The chemical problem at this site is how to cover hydrophobic side chains that sit among charged and polar ones. The target is a RICIN domain-containing protein from an unclassified Kitasatospora, and the surface in question mixes phenylalanine, isoleucine, leucine and valine with several carboxylates, an arginine and exposed loop backbone. A binder has to bury the greasy parts without stranding the polar groups.

The target sequence is: MSAKTTIVVRNYSDGTSLAAGEGGRLRSRDSTARPQTWILTEVDSFGDGVGICTFSSTASPGTCLQAAGVGAAVTHEAGDGESSAQLWVVEPGGETTIGAVGSRGAVLQGNGPDAPVTLVRARGTLNQRWILHAE

The starting binder is a nanobody: QVQLVESGGGLVQAGGSLRLSCAASGSTFSIFLMGWYRQAPGKQRDFLAVILRSGKPFYADSVKGRFTISRDNAKNTAYLQMNSLKVEDTAVYYCAAFGPGSYLTDYWGQGTQVTVSS

Predicted starting complex, target first:
């Protein structure tokens, strides 16, 4: 059924980690700071290891990574089990883009420590790739 | 390759209902996520709903409770039931099939016009 894995989400370009902050904001924690964990839940798949997943914050329980418009900062919002904005495409192997199901072709981008994490068009840059490290 | 053809659009009074169909041909329908989008003139294409391979539906907040997405894998068809239509729902409606990968195997229909009059 649905697989759940507790993970740390780190940006490939600079090692910053995804963290839930106040007011629904995400924060990029410096690579030397203690990372937050997330629960990665696979709710479906394409059958080739590419998953359709939610990311639930352990630091802000009951909230999930939520896409905004392309170009906007991504947030964490209450999970309701029906919001398409909380569905993400995740590739197998632990290194992946994190693609918004509702905005195909748009992916999560890290922008350095303490900067917003944004939803942007995929360009193949290193800051659009993430390492999902199991705990 | 997959081809998608939308149907069921037309003119409807506010408060009315329409059911859109998206018939797929070509590749195996069951491997795709199926989605519905719309685009009004001068506006960006808006996401409405997606239905997973398992049949589990997900919606944009703007249409929850009014729109229902479904699929019939035996008929290679996805549907969008639209109830309580408003003038603001006037747009060209597109279905999409999302294949493996984040962005490489998406297919789109040509769209069907829905016009809601007051």
């Amino acid at each position: 059924m649905s697989a759940k894995t507790t993970i740390v989400v780190r940006n490939y370009s600079d090692g910053t980690s995804l963290a839930a902050g106040e007011g629904g904001r995400l924060r990029s924690r410096d690579s030397t700071a203690r990372p937050q964990t997330w629960i990665l839940t696979e709710v479906d798949s394409f059958g080739d290891g590419v998953g359709i997943c939610t990311f639930s914050s352990t630091a802000s329980p009951g909230t999930c990574l939520q896409a905004a418009g392309v170009g906007a900062a991504v947030t964490h919002e209450a999970g309701d089990g029906e919001s398409s904005a909380q569905l993400w495409v995740v590739e197998p192997g632990g290194e992946t883009t994190i693609g918004a199901v509702g905005s195909r072709g748009a992916v999560l981008q890290g922008n350095g420590p303490d900067a917003p994490v944004t939803l942007v068009r995929a360009r193949g840059t290193l800051n659009q790739r993430w390492i999902l490290h199991a705990e | 390759q997959v081809q998608l053809v939308e149907s069921g659009g037309g003119l409807v009074q506010a408060g009315g209902s329409l059911r859109l169909s998206c018939a797929a041909s070509g590749s195996t329908f069951s491997i795709f996520l199926m989605g519905w989008y719309r685009q009004a003139p001068g506006k960006q294409r808006d996401f409405l709903a997606v239905i997973l391979r398992s049949g589990k539906p997900f919606y944009a907040d703007s249409v929850k409770g009014r729109f229902t997405i479904s699929r019939d894998n035996a008929k290679n068809t996805a549907y969008l039931q639209m109830n309580s239509l408003k003038v603001e729902d006037t747009a060209v409606y597109y279905c999409a099939a999302f294949g493996p990968g984040s962005y490489l195997t998406d297919y789109w229909g040509q769209g069907t016009q829905v016009t809601v009059s007051s």

Residues are numbered sequentially along each chain, with no antibody scheme applied. All structures and mutation effects here come from computational prediction, not measurement.

In the starting model, the binder's CDR2 lies against the target strand carrying Asp44 to Phe46 and the target loop around Glu82 to Ser84. CDR1 meets target Phe46 and Ile52, while CDR3 gathers around target Arg104. Each candidate is made from the best design so far, which I call the reference, and is judged against it.

The first candidate changes Arg53 to Gly in CDR2, and its predicted effect is to reduce binding sharply. The arginine lies against target Phe46 and hydrogen-bonds to the backbone of Ser45 and Phe46, while its own backbone bonds to target Asp44. With glycine, no reliable placement of the binder emerges, so there are no new contacts to read. The starting design remains the reference.

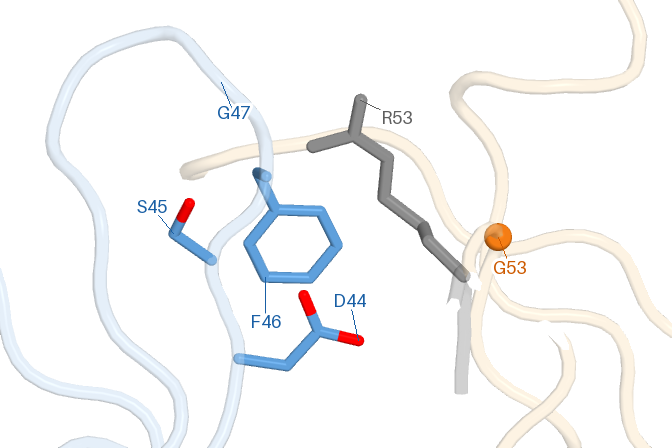
Arg53 to Gly is shown with the old side chain in gray, the new residue in orange, and target Asp44, Ser45, Phe46 and Gly47 in blue. Here and below, any dashes link polar atoms that lie close in one sampled model; only those that persist from model to model count as bonds in the text.

Setting Phe98 to Leu, in CDR3, against the reference gives the predicted advantage to the candidate. Both side chains rest against target Arg104, and elsewhere binder Lys64 loses its packing with target Glu82. The smaller aliphatic group may fit more comfortably beside the arginine, though the contacts do not establish that. Leu98 is carried forward.

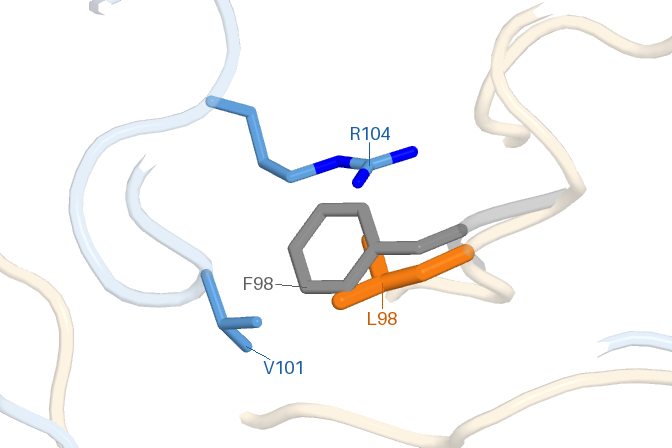
Phe98 to Leu is shown beside target Val101 and Arg104.

On this new background, Arg53 to Gly is predicted to perform far worse than the reference. The backbone bond to target Asp44 survives, but the side chain's bond to the Ser45 backbone and its cover over Phe46 are gone. Binder Tyr59 also loses a bond to target Ser84, while binder Pro100 picks up target Val50. I infer that backbone contact alone is insufficient at position 53, and the arginine stays.

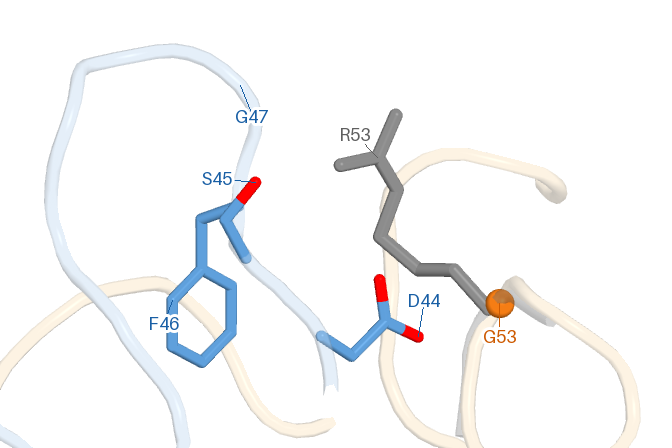
Arg53 to Gly is shown with the target stretch from Asp44 to Gly47.

What Asp106 to Gly, in CDR3, does to predicted binding is essentially nothing. The salt bridge to target Arg104 gives way to a glancing contact, and the binder shifts. Its Tyr37 now hydrogen-bonds to target Arg104 and the Val101 backbone, and its Leu33 reaches Val101. Meanwhile binder Tyr59 loses its backbone pairing with target Glu82 and Ser84, and binder Phe58 leaves Gly81. Gains may offset losses, so the tie does not show that the salt bridge is idle. Asp106 is kept.

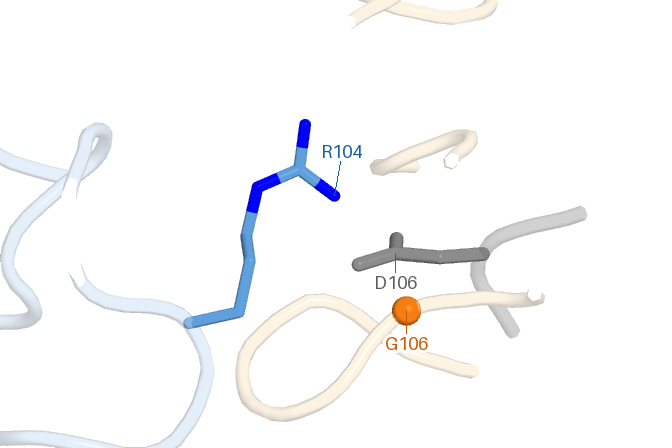
Asp106 to Gly is shown next to target Arg104.

Between Leu52 to Arg, in CDR2, and the reference, the prediction strongly favors the reference. The leucine packs against target Asp44, so an arginine might seem a natural partner for the carboxylate. Yet the candidate has no dependable modelled pose. Perhaps the space cannot take a long, charged side chain, but no new contacts are available to check that.

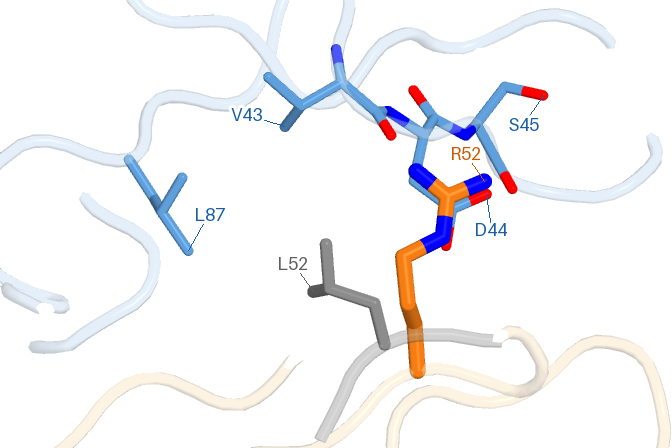
Leu52 to Arg is laid onto the earlier design's pose, with target Val43, Asp44, Ser45 and Leu87.

The Leu52 to Ser candidate is expected to bind far worse than the reference. Serine keeps contact with target Asp44 and even adds a hydrogen bond to it. However, binder Phe58 loses target Gly81 and Ser83, while binder Pro100 gains target Val50. Leucine's bulk may help seat CDR2 in a way that a small polar group cannot, and Leu52 stays.

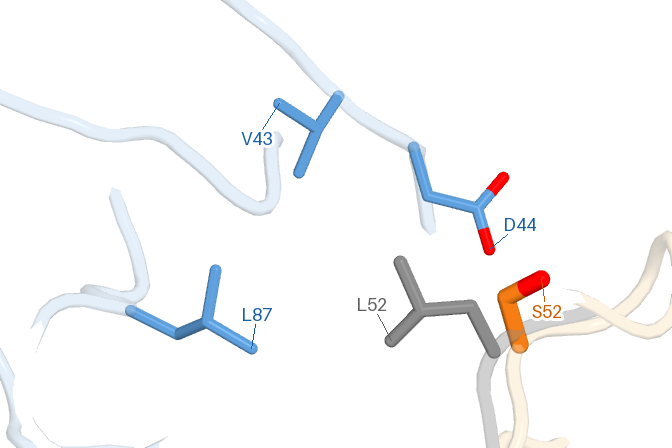
Leu52 to Ser is shown with target Val43, Asp44 and Leu87.

The computed effect of Gly99 to Ser, in CDR3, is to weaken binding. In the reference, the glycine backbone hydrogen-bonds to target Arg104, whereas serine only grazes that residue. Glycine permits backbone angles that other residues resist, and the loop may need that freedom to make the bond. The mutation is dropped.

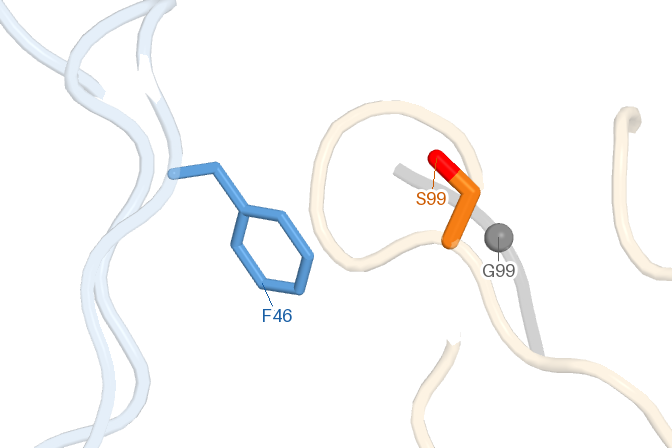
Gly99 to Ser is shown with target Phe46.

Comparing Leu33 to Met, in CDR1, with the reference, the modelled advantage goes to the candidate. Methionine retains leucine's packing against target Phe46 and Ile52 and extends it to Val101. Its longer, unbranched side chain probably spans this hydrophobic patch more fully. Met33 joins Leu98 in the reference.

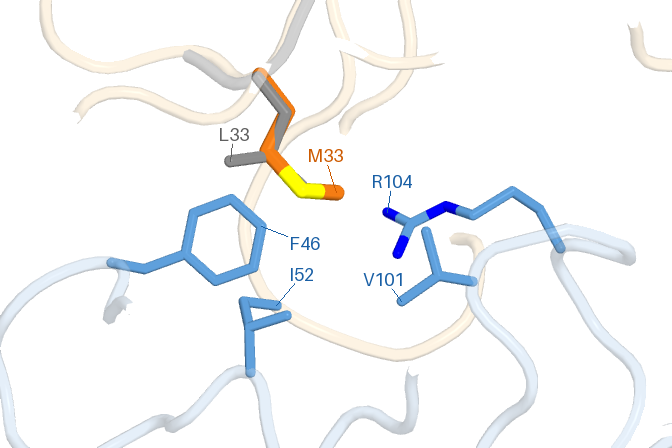
Leu33 to Met is shown among target Phe46, Ile52, Val101 and Arg104.

Ser54 to Asn, in CDR2, is predicted to perform better than the reference. Serine hydrogen-bonds to target Asp44 through both backbone and side chain. Asparagine keeps the backbone bond and lies against Asp44, but its side chain bonds to the backbone of target Val43. The amide's extra reach seems to suit the exposed backbone of this strand, and Asn54 is carried forward.

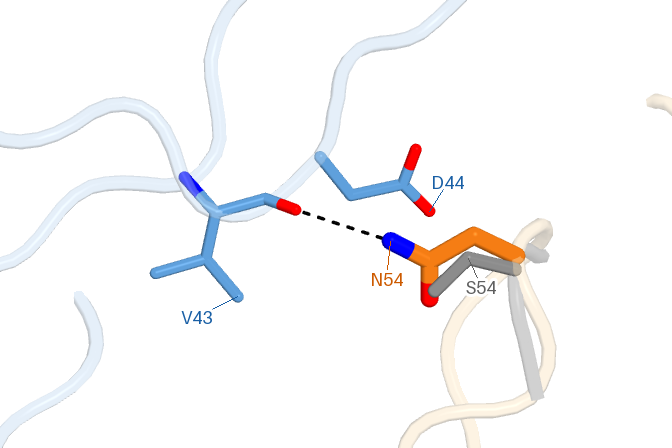
Ser54 to Asn is shown beside target Val43 and Asp44.

What Phe58 to Leu, also in CDR2, does to modelled binding is reduce it greatly. The ring touches target Val43, Leu87 and the loop from Gly81 to Ser84, of which leucine retains only Glu82, Ser84 and Leu87. Binder Tyr59 loses its backbone pairing with that loop, and binder Leu52 parts from target Ile52. New CDR3 contacts with target Arg104 and Gly105 do not compensate. The broad aromatic face likely holds this region in register, so Phe58 stays.

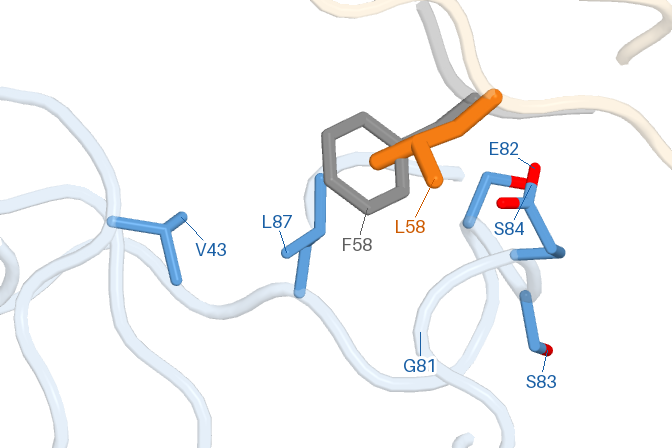
Phe58 to Leu is shown with target Val43, Gly81 to Ser84, and Leu87.

Leu104 to Arg, in the binder's CDR3, ties with the reference in predicted binding. Neither side chain makes a persistent contact with the target. Nearby, the backbones of binder Gly101 and Ser102 gain bonds to target Arg104 and Gly105, respectively, without evident benefit. The reference is unchanged.

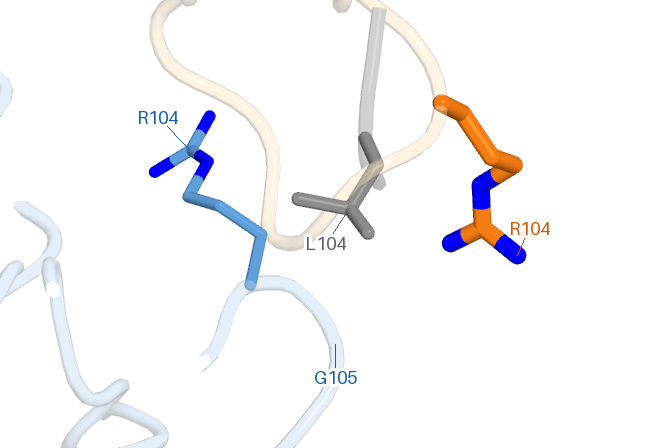
Binder Leu104 to Arg is shown with the target's Arg104 and Gly105.

The Leu104 to Tyr candidate is computed to perform on par with the reference. Like leucine, tyrosine finds no lasting partner on the target, which suggests that this side chain lies outside the working interface. Leucine is retained.

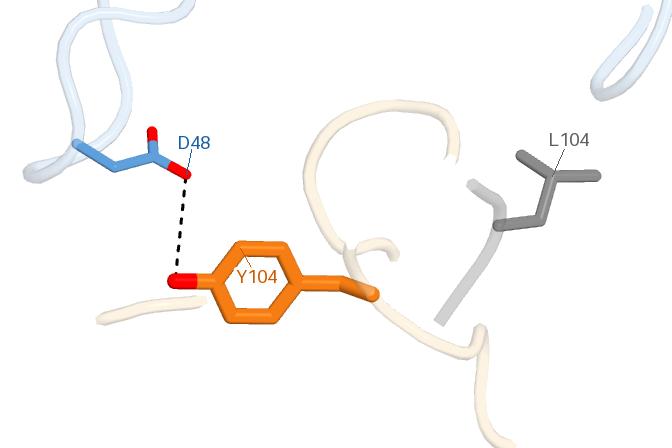
Leu104 to Tyr is shown with target Asp48, the old binder laid onto the new pose.

The predicted effect of Arg53 to Phe is a large loss of binding. Phenylalanine keeps the backbone bond to target Asp44 and packs more widely, against Asp44, Ser45, Phe46 and Ile52 of the target, while binder Gly101 gains a bond to target Arg104. But the ring cannot hydrogen-bond to the Ser45 backbone. Together with the glycine results, this points to arginine's hydrogen bonding, and perhaps its charge near an acidic surface, as something packing cannot replace. Arg53 stays.

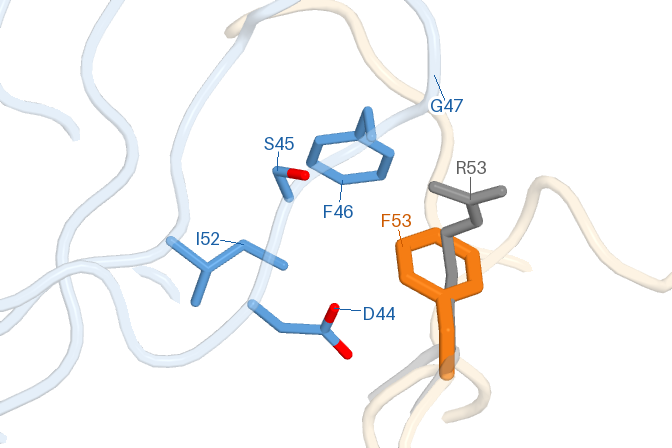
Arg53 to Phe is shown with target Asp44 to Gly47 and Ile52.

With Leu98 to Tyr set against the reference, the predicted advantage lies with the reference. Leucine sits against target Arg104, whereas tyrosine only brushes it and Phe46. Binder Gly99 loses its bond to that arginine and binder Val50 loses target Val101, although binder Gly101 gains a bond to target Asp48. Since phenylalanine also trails leucine here, an aromatic ring seems a poorer fit, and Leu98 is kept.

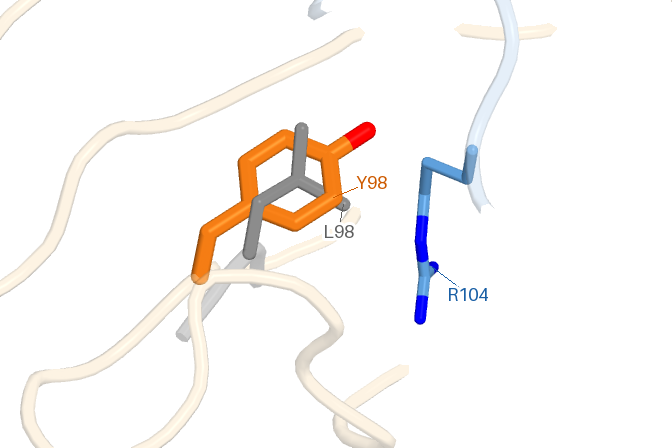
Leu98 to Tyr is shown beside target Arg104.

Binder Leu52 to Ile is predicted to perform far worse than the reference. Both isomers pack against target Asp44 and Ile52, so the contacts do not explain the loss. Branching closer to the backbone may disturb CDR2. With arginine and serine also faring badly, the position appears to depend on leucine's particular shape.

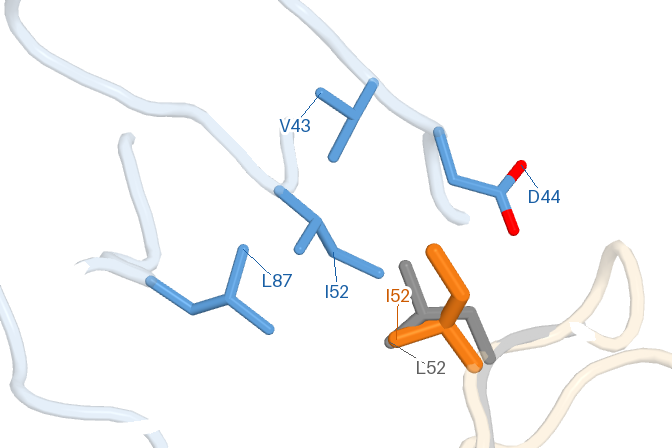
Binder Leu52 to Ile is shown with target Val43, Asp44, Ile52 and Leu87.

The best design overall combines Phe98 to Leu, Leu33 to Met and Ser54 to Asn. It is predicted to bind far better than the starting nanobody, and its interface is modelled with confidence.

Its sequence is: QVQLVESGGGLVQAGGSLRLSCAASGSTFSIFMMGWYRQAPGKQRDFLAVILRNGKPFYADSVKGRFTISRDNAKNTAYLQMNSLKVEDTAVYYCAALGPGSYLTDYWGQGTQVTVSS

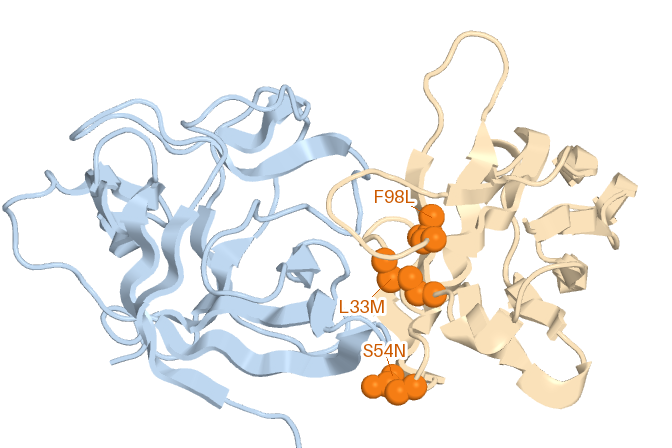
The final complex is shown with the target in pale blue, the binder in pale orange, and the changed side chains Met33, Asn54 and Leu98 as orange spheres.

The predictions favor a binder anchored by CDR2. Along the target strand from Val43 to Phe46, they want leucine's shape at binder position 52, with arginine at 53 and asparagine at 54 to hydrogen-bond to the backbone. At 58 they prefer phenylalanine's broad ring against the target loop from Gly81 to Ser84, beside the backbone pairing of binder Tyr59. Methionine at 33 suits the patch formed by target Phe46, Ile52 and Val101, while leucine at 98 and glycine at 99 suit target Arg104.

Binder positions 104 and 106 tolerate the mutations tried, though removing Asp106 shifts the pose. The changes to avoid are an aromatic ring at 98, serine at 99, a smaller aliphatic group at 58, and replacing Leu52 or Arg53, even with a residue that looks conservative or offers more contact.